The target is a PAS fold-containing protein from Devosia enhydra.

Target sequence: MSMSSVAAFETLRIVDLPVPACVAAHRIIRACNVEFAGLFGHDRETLSGMSFKALYPDLEDFVAIGRRWRRGMAAGLVYSDERIMQDREGRRFWARMDGRALGGEDPLALALYICQPTGRPVPSSGLTPRQAQILTLVAAGRSSPDIARELGLSPRTVEAHRARLMRAAGVANSAALIAWFERMGG

Starting nanobody binder, numbered sequentially along its chain: DVQLVESGGGLVQPGGSLRLSCAASGDISSFLLVGWYRQAPGKQRELVATIILEDFIYYADSVKGRFTISRDNAKNTVYLQMNSLRPEDTAVYYCNAILISRGARFQEYWGQGTLVTVSS

In silico complex, binder last:
């Protein structure tokens, strides 16, 4: 078998991608490369057929992230976020995911994902998954009303979470909170 | 960088055929997905067909069985063969491509569009 140059459209295979990647149908992994499986402590063969549910610290994250991605990929072609993920041994880590649906009414029916660990430590303060979501959106420069709309919360609830995050980080304002978050990811 | 150029649009009678081409040039390493979208006047842009990598092909229900997406390795070109055309296929057709950027992020490219008109 001859490998075509990656400069040609139809020569790319998932094993040839230079980043951790998978294709998932209804969030069940159909194909992945060794880099993706390795992030989670699996072989490719073992991880194939598994649900994304196994990649998150808890079921609430799996459900919440799925709803967000269905909306995000329906609204645009590419969707990205950062989230805390979990390997087979329970070790948690921050990762950035980019996703692109193959097509159809349900963007989760088949989609391509790339995943990059960010190197940020998991906060020792015990941030909840909701607080992690809010922190990521704050760091992206989103306003409390926009965050509230995206997460299905009131703006008042978002402000309460921001206040808790500032206390946990030991900072006095949102700019300092963003700086604290950026330092953690390095 | 990457440039996408569509061609092959035109006026055709119902039941006819057209073949659209999307030629890609520039730094096209790590190309993940290539596809065709269309937009009729007053309507939202809709997906017609895509290829992700070499294994995954999607067709919208409205074109399944009539349209075929394919590619030519030697020419860095993706095609959309459109058979049994109907008036509701009238639209501007756009080529779309996704690649991995140097920062390990998806990078999206669009062509300028080619008009297909199906009319008696």
């Amino acid at each position: 078998m001859s490998m075509s140059s990656v400069a040609a459209f139809e020569t790319l295979r998932i094993v040839d991608l230079p980043v951790p990647a998978c294709v998932a149908a209804h969030r069940i992994i159909r194909a992945c490369n060794v880099e993706f499986a390795g992030l989670f402590g699996h072989d490719r063969e073992t991880l194939s057929g598994m649900s994304f549910k196994a990649l998150y610290p808890d079921l609430e994250d799996f459900v919440a992230i799925g709803r967000r991605w269905r909306r995000g990929m329906a609204a645009g072609l590419v969707y990205s976020d950062e989230r805390i993920m979990q390997d087979r041994e329970g070790r948690r880590f921050w990762a950035r995911m980019d996703g692109r649906a193959l097509g159809g009414e349900d963007p989760l029916a088949l989609a391509l994902y790339i995943c990059q660990p960010t190197g940020r430590p998991v906060p020792s303060s015990g941030l909840t998954p909701r607080q992690a979501q809010i922190l990521t959106l704050v760091a992206a420069g989103r306003s409390s009303p926009d965050i509230a709309r995206e997460l299905g919360l009131s703006p008042r609830t978002v402000e309460a979470h921001r206040a808790r995050l500032m206390r946990a980080a030991g900072v006095a304002n949102s700019a300092a909170l963003i700086a604290w978050f950026e330092r953690m990811g390095g | 960088d990457v440039q996408l150029v569509e061609s092959g649009g035109g006026l055709v009678q119902p039941g006819g055929s057209l073949r659209l081409s999307c030629a890609a040039s520039g730094d096209i390493s790590s190309f993940l997905l290539v596809g065709w979208y269309r937009q009729a006047p007053g309507k939202q842009r809709e997906l017609v067909a895509t290829i992700i990598l070499e294994d995954f092909i999607y067709y919208a229900d409205s074109v399944k069985g009539r349209f075929t997406i394919s590619r030519d390795n030697a020419k860095n070109t993706v095609y959309l063969q459109m058979n049994s055309l109907r008036p509701e296929d009238t639209a501007v057709y756009y080529c779309n491509a996704i690649l991995i950027s140097r920062g390990a992020r998806f990078q999206e490219y669009w062509g300028q569009g080619t008009l297909v008109t199906v009319s008696s």

All structures and binding outcomes here are computed, not measured.

## Round 1

How does a binder with serine 29 to glycine, leucine 53 to lysine and arginine 105 to tyrosine stack up against its parent, the starting design? Far behind in predicted binding, with no reliable pose.

In the parent, CDR2's Leu53 touches target Leu12 and Ile14, CDR3's Arg105 forms a salt bridge with target Asp98, and Ser29 has no steady partner. Putting charge against greasy residues could hurt, as could losing the bridge.

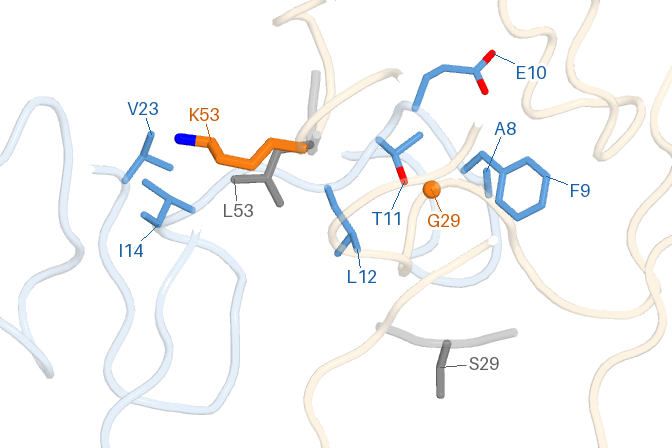
Leucine 53 to lysine and serine 29 to glycine, overlaid on the parent's pose near target Phe9, Leu12 and Ile14 (old side chains gray, new orange, target blue). Dashes in these pictures mark polar contacts in a single prediction; some don't hold up in repeat predictions, and the text doesn't count them.

## Round 2

Do glutamate 54 to glycine, isoleucine 100 to alanine, phenylalanine 106 to leucine and glutamate 108 to aspartate raise, lower or preserve binding? They lower predicted binding sharply, leaving no dependable pose.

Binder Glu54 only grazes the target, but in CDR3, Ile100 meets target Val19, Phe106 covers target strands and Glu108 touches target Leu77. Shrinking all four may remove too much packing.

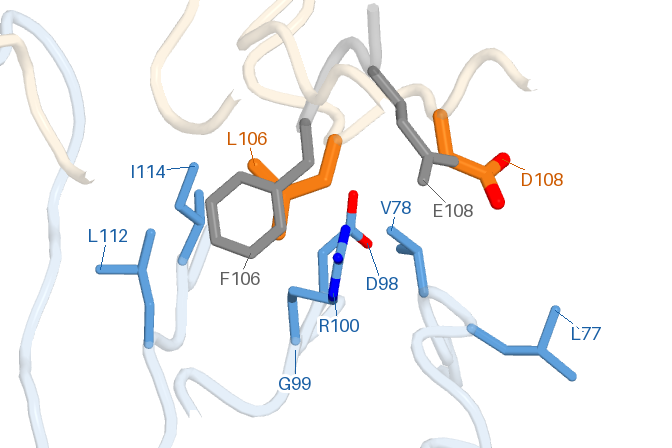
Phenylalanine 106 to leucine and glutamate 108 to aspartate, near target Leu77, Val78 and Ile114.

## Round 3

Is phenylalanine 106 to leucine alone beneficial, detrimental or neutral? Beneficial, the prediction says, and this becomes the parent.

Leu106 gives up target Arg100 and Leu112 but keeps Val78, Gly99, Ile114 and the backbone hydrogen bond to Asp98. Binder framework residues Tyr37 and Arg45 newly reach target Ala75. Perhaps the smaller hydrophobe lets the binder settle better.

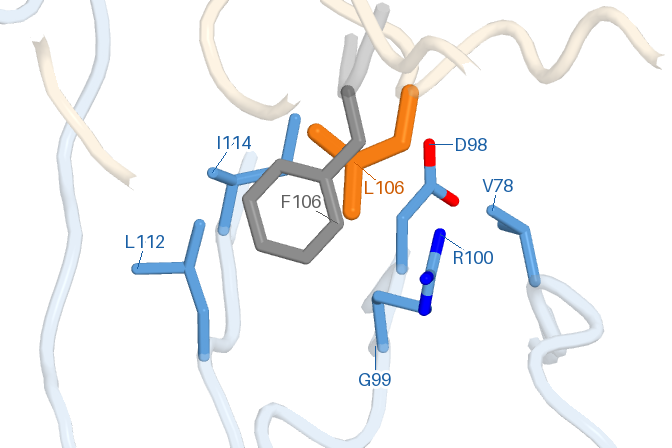
Phenylalanine 106 to leucine, near target Val78, Asp98 and Ile114.

## Round 4

What is the net effect of leucine 33 to tryptophan, isoleucine 100 to phenylalanine and alanine 104 to valine? A large predicted loss, with no convincing pose.

The parent's Leu33, in CDR1, lies against target Arg100, its Ile100 against target Leu17 through Val19, and its Ala104 against target Gln116. Every edit adds bulk, so crowding is plausible.

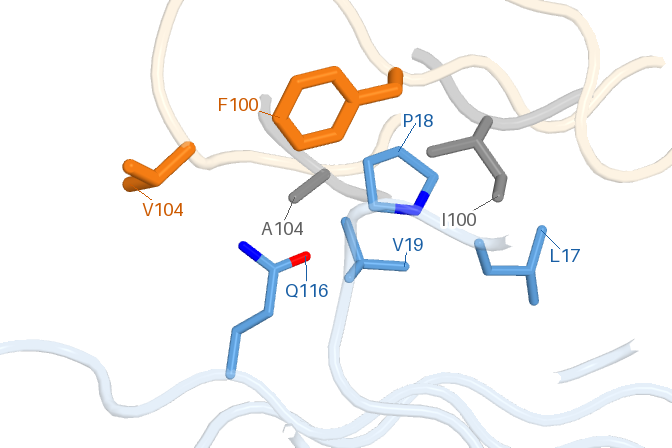
Isoleucine 100 to phenylalanine and alanine 104 to valine, near target Val19 and Gln116.

## Round 5

Are isoleucine 52 to leucine, phenylalanine 56 to isoleucine, arginine 105 to histidine and leucine 106 to glutamate an improvement? No, they are a big predicted step backward, and the pose is uncertain.

Glu106 would bring negative charge beside target Asp98 just as His105 likely forfeits the salt bridge. The CDR2 edits may contribute, since binder Ile52 touches target Leu102, though Phe56 lacks a steady contact.

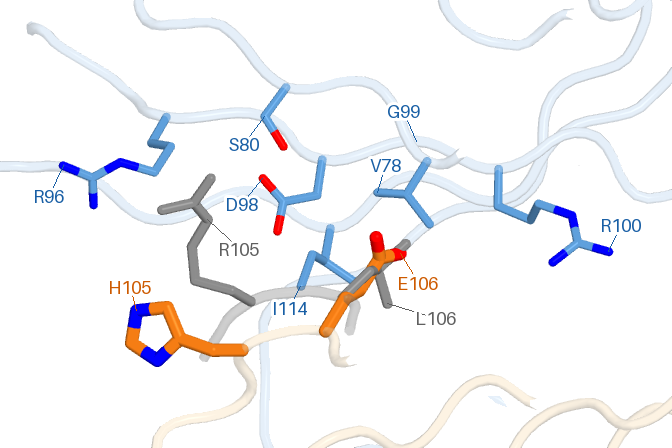
Leucine 106 to glutamate and arginine 105 to histidine, overlaid on the parent's pose near target Asp98.

## Round 6

With alanine 104 to proline, is binding tightened or loosened? Greatly loosened, by prediction, with no trustworthy pose.

Binder Ala104 rests against target Gln116. Proline restricts the backbone and removes its amide hydrogen, which may distort CDR3 beside Arg105 and Leu106.

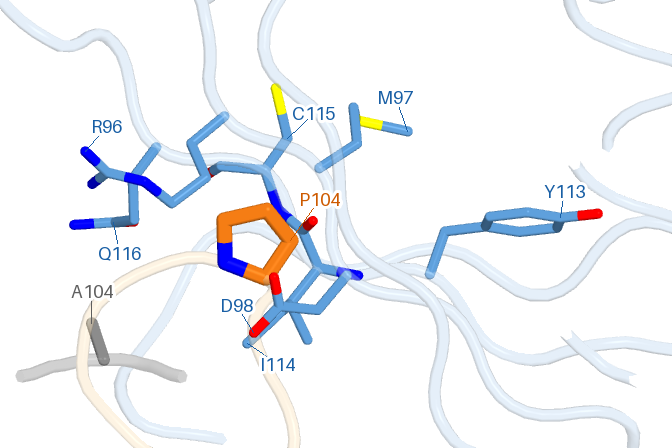
Alanine 104 to proline, overlaid on the parent's pose near target Asp98 and Gln116.

## Round 7

How do tyrosine 58 to glutamate, alanine 104 to arginine and glutamate 108 to aspartate compare with the parent? Roughly level in predicted binding, so the parent stays.

Binder position 58 trades target Gly103 and Gly104 for Met1 and Ser5. Arg104 leaves target Gln116 for Val19 and a hydrogen bond to Pro18's backbone. Asp108 loses target Leu77 and the hydrogen bond to Val78. Gains and losses may cancel.

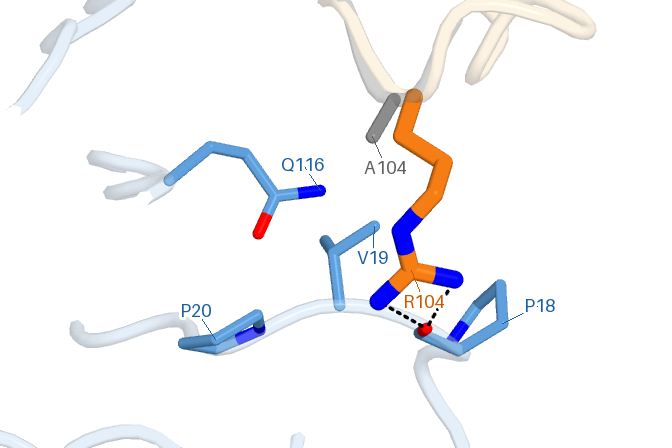
Alanine 104 to arginine, near target Pro18, Val19 and Gln116.

## Round 8

Does binding rise, fall or hold with leucine 53 to isoleucine, asparagine 96 to histidine and leucine 106 to phenylalanine? It falls steeply in the prediction, and no clear pose emerges.

The starting design accommodates Phe106, so suspicion falls more on disturbing binder Asn96's hydrogen bond to target Arg100, or binder Leu53's fit against target Leu17.

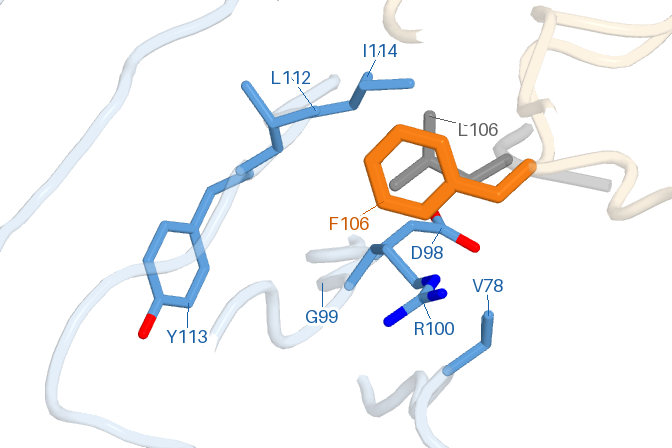
Leucine 106 to phenylalanine, near target Val78, Arg100 and Ile114.

## Round 9

Would you call isoleucine 98 to valine, arginine 105 to tryptophan and glutamate 108 to lysine beneficial, detrimental or neutral? Strongly detrimental, as computed, with no settled pose.

Tryptophan cannot replace Arg105's salt bridge to target Asp98. But the other edits shorten a side chain touching target Arg100 and reverse a charge beside target Val78, so the cause stays open.

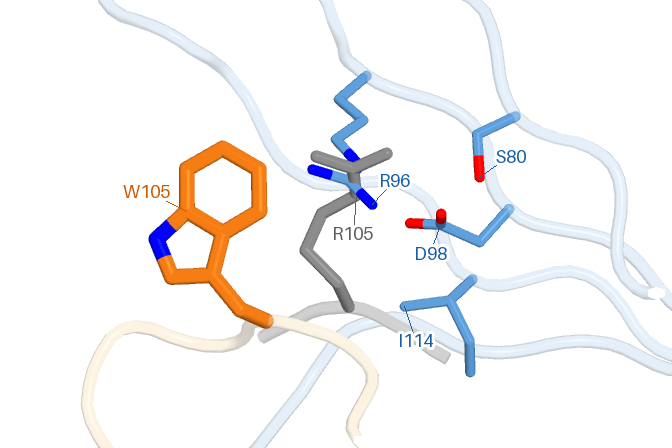
Arginine 105 to tryptophan, near target Ser80, Arg96 and Asp98.

## Round 10

What does leucine 106 to tryptophan do to binding overall? It brings a heavy predicted loss, and the binder cannot be placed reliably.

The site between target Val78 and Ile114 seems limited in size: leucine suits it, phenylalanine is tolerated, and tryptophan is probably too large.

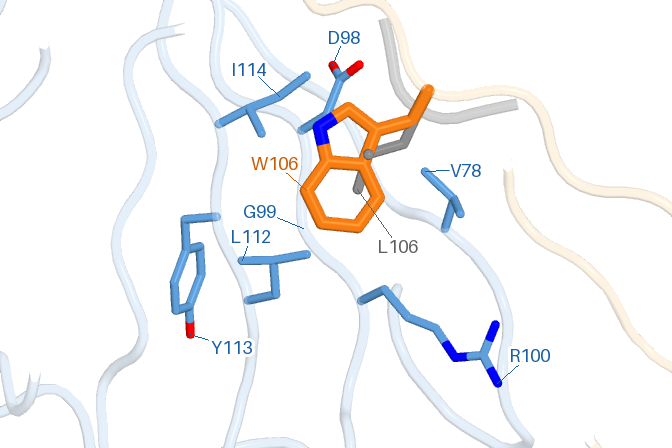
Leucine 106 to tryptophan, overlaid on the parent's pose near target Val78 and Ile114.

## Round 11

Do isoleucine 52 to phenylalanine, leucine 53 to phenylalanine, phenylalanine 56 to methionine and isoleucine 100 to phenylalanine improve on the parent? No, predicted binding is far worse, with no credible pose.

Binder Ile52 meets target Leu102, while binder Leu53 and Ile100 share target Leu17. Rings keep these positions hydrophobic but may be the wrong size or shape.

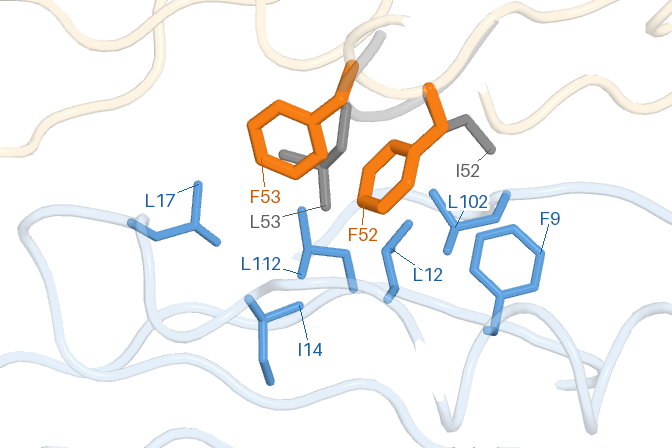
Leucine 53 and isoleucine 52 to phenylalanine, overlaid on the parent's pose near target Leu17 and Leu102.

## Round 12

Do glycine 103 to serine, alanine 104 to arginine and glutamate 108 to aspartate tighten or loosen binding? They tighten it, by prediction, and all three carry forward.

Arg104 hydrogen-bonds to target Pro18's backbone and touches Val19, this time keeping Gln116. Asp108 retains only target Val78. Compared with round 7, the advantage could come from keeping binder Tyr58 or adding Ser103, which has no steady contact but might stiffen CDR3.

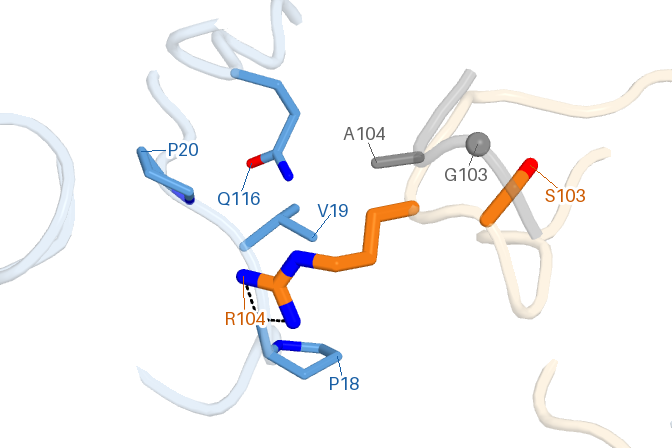
Alanine 104 to arginine and glycine 103 to serine, near target Pro18, Val19 and Gln116.

## Round 13

Where do isoleucine 52 to valine, tyrosine 58 to isoleucine, leucine 99 to valine and arginine 102 to alanine leave the binder against its parent? Ahead in predicted binding, making it the new parent.

The pose shifts. Val52 meets target Leu12 instead of Leu102, and Ile58 leaves target Gly103 and Gly104 for Met1 and Leu102. Binder Leu32 regains target Leu17 and Leu112. Better hydrophobic packing may explain the gain, though Val99 and Ala102, without steady contacts, could act indirectly.

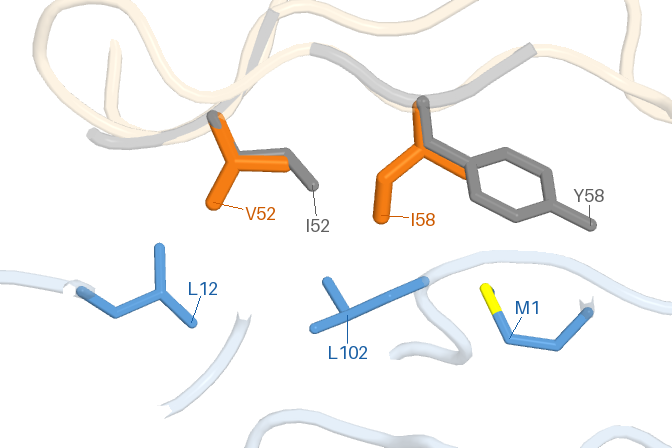
Tyrosine 58 to isoleucine and isoleucine 52 to valine near target Met1, Leu12 and Leu102, with the old binder overlaid on the new pose.

## Round 14

Is binding raised, lowered or preserved by isoleucine 58 to tyrosine, arginine 104 to leucine, arginine 105 to proline and leucine 106 to asparagine? Lowered drastically, as modelled, with the pose unresolved.

Besides reverting position 58, these edits remove the arginines that bond to target Pro18 and Asp98 and put a polar group against target Val78 and Ile114. CDR3 probably loses its hold.

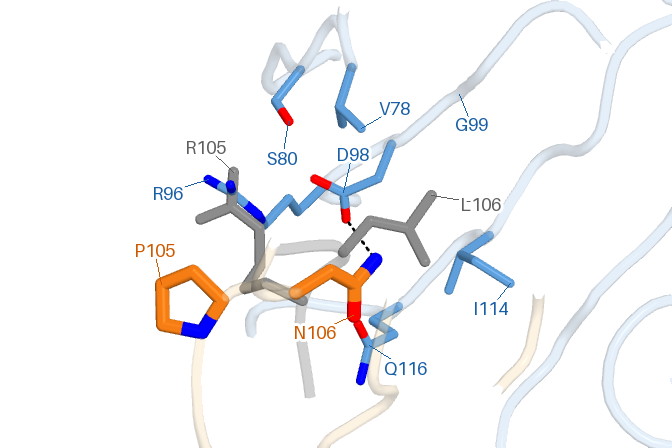
Leucine 106 to asparagine and arginine 105 to proline, near target Val78, Asp98 and Ile114.

## Round 15

Are leucine 33 to methionine, threonine 50 to glutamate, leucine 53 to proline and arginine 104 to methionine helpful, harmful or neutral? Very harmful to predicted binding, so the parent stands.

Glu50 gains a salt bridge to target Arg100, but Met33 loses touch with that residue. Pro53 merely brushes target Leu12, binder Phe56 loses target Phe9 and Leu12, and Met104 lacks the hydrogen bond to target Pro18. The new bridge apparently cannot repay these losses.

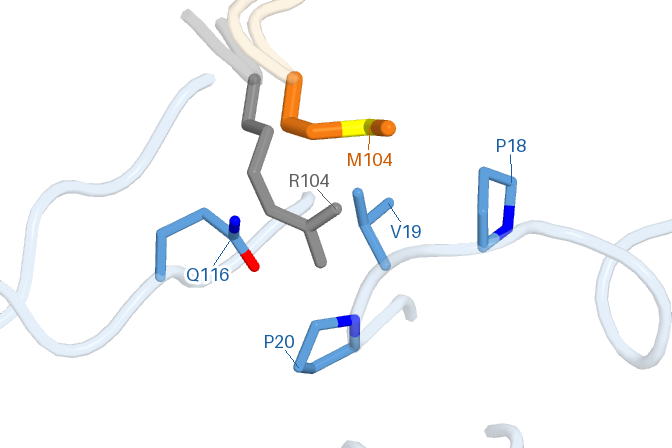
Arginine 104 to methionine, near target Pro18 and Val19.

## What the target wants

The best design comes from round 13, carries the edits of rounds 3 and 12 too, and is predicted to bind far better than the start.

Final sequence: DVQLVESGGGLVQPGGSLRLSCAASGDISSFLLVGWYRQAPGKQRELVATIVLEDFIIYADSVKGRFTISRDNAKNTVYLQMNSLRPEDTAVYYCNAIVISASRRLQDYWGQGTLVTVSS

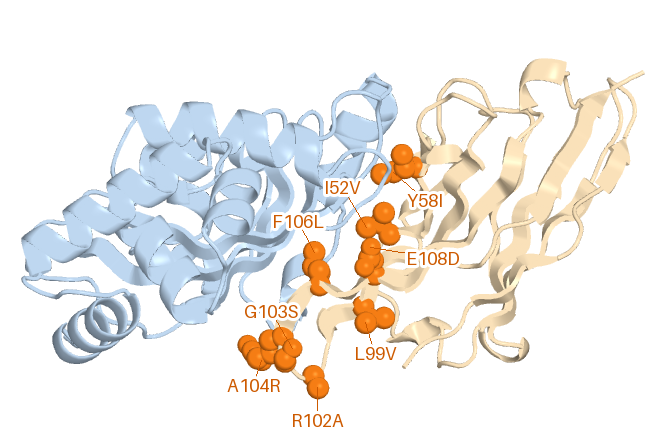
The final complex, with the target pale blue, the binder pale orange and side chains that differ from the start as orange spheres.

The predictions favor a CDR3 with a medium hydrophobe, leucine, at 106, Arg105 paired with target Asp98, and Arg104 reaching target Pro18's backbone. Around these, they favor aliphatic side chains at binder positions 52, 53, 58 and 100, with binder Tyr37 and Asn96 hydrogen-bonding to target Arg100.

Single edits argue against tryptophan at binder position 106 and proline at 104. Combined edits suggest, less certainly, avoiding polar residues at 106, charge or proline at 53, aromatic bulk at 33, 52, 53 or 100, and replacement of Arg105.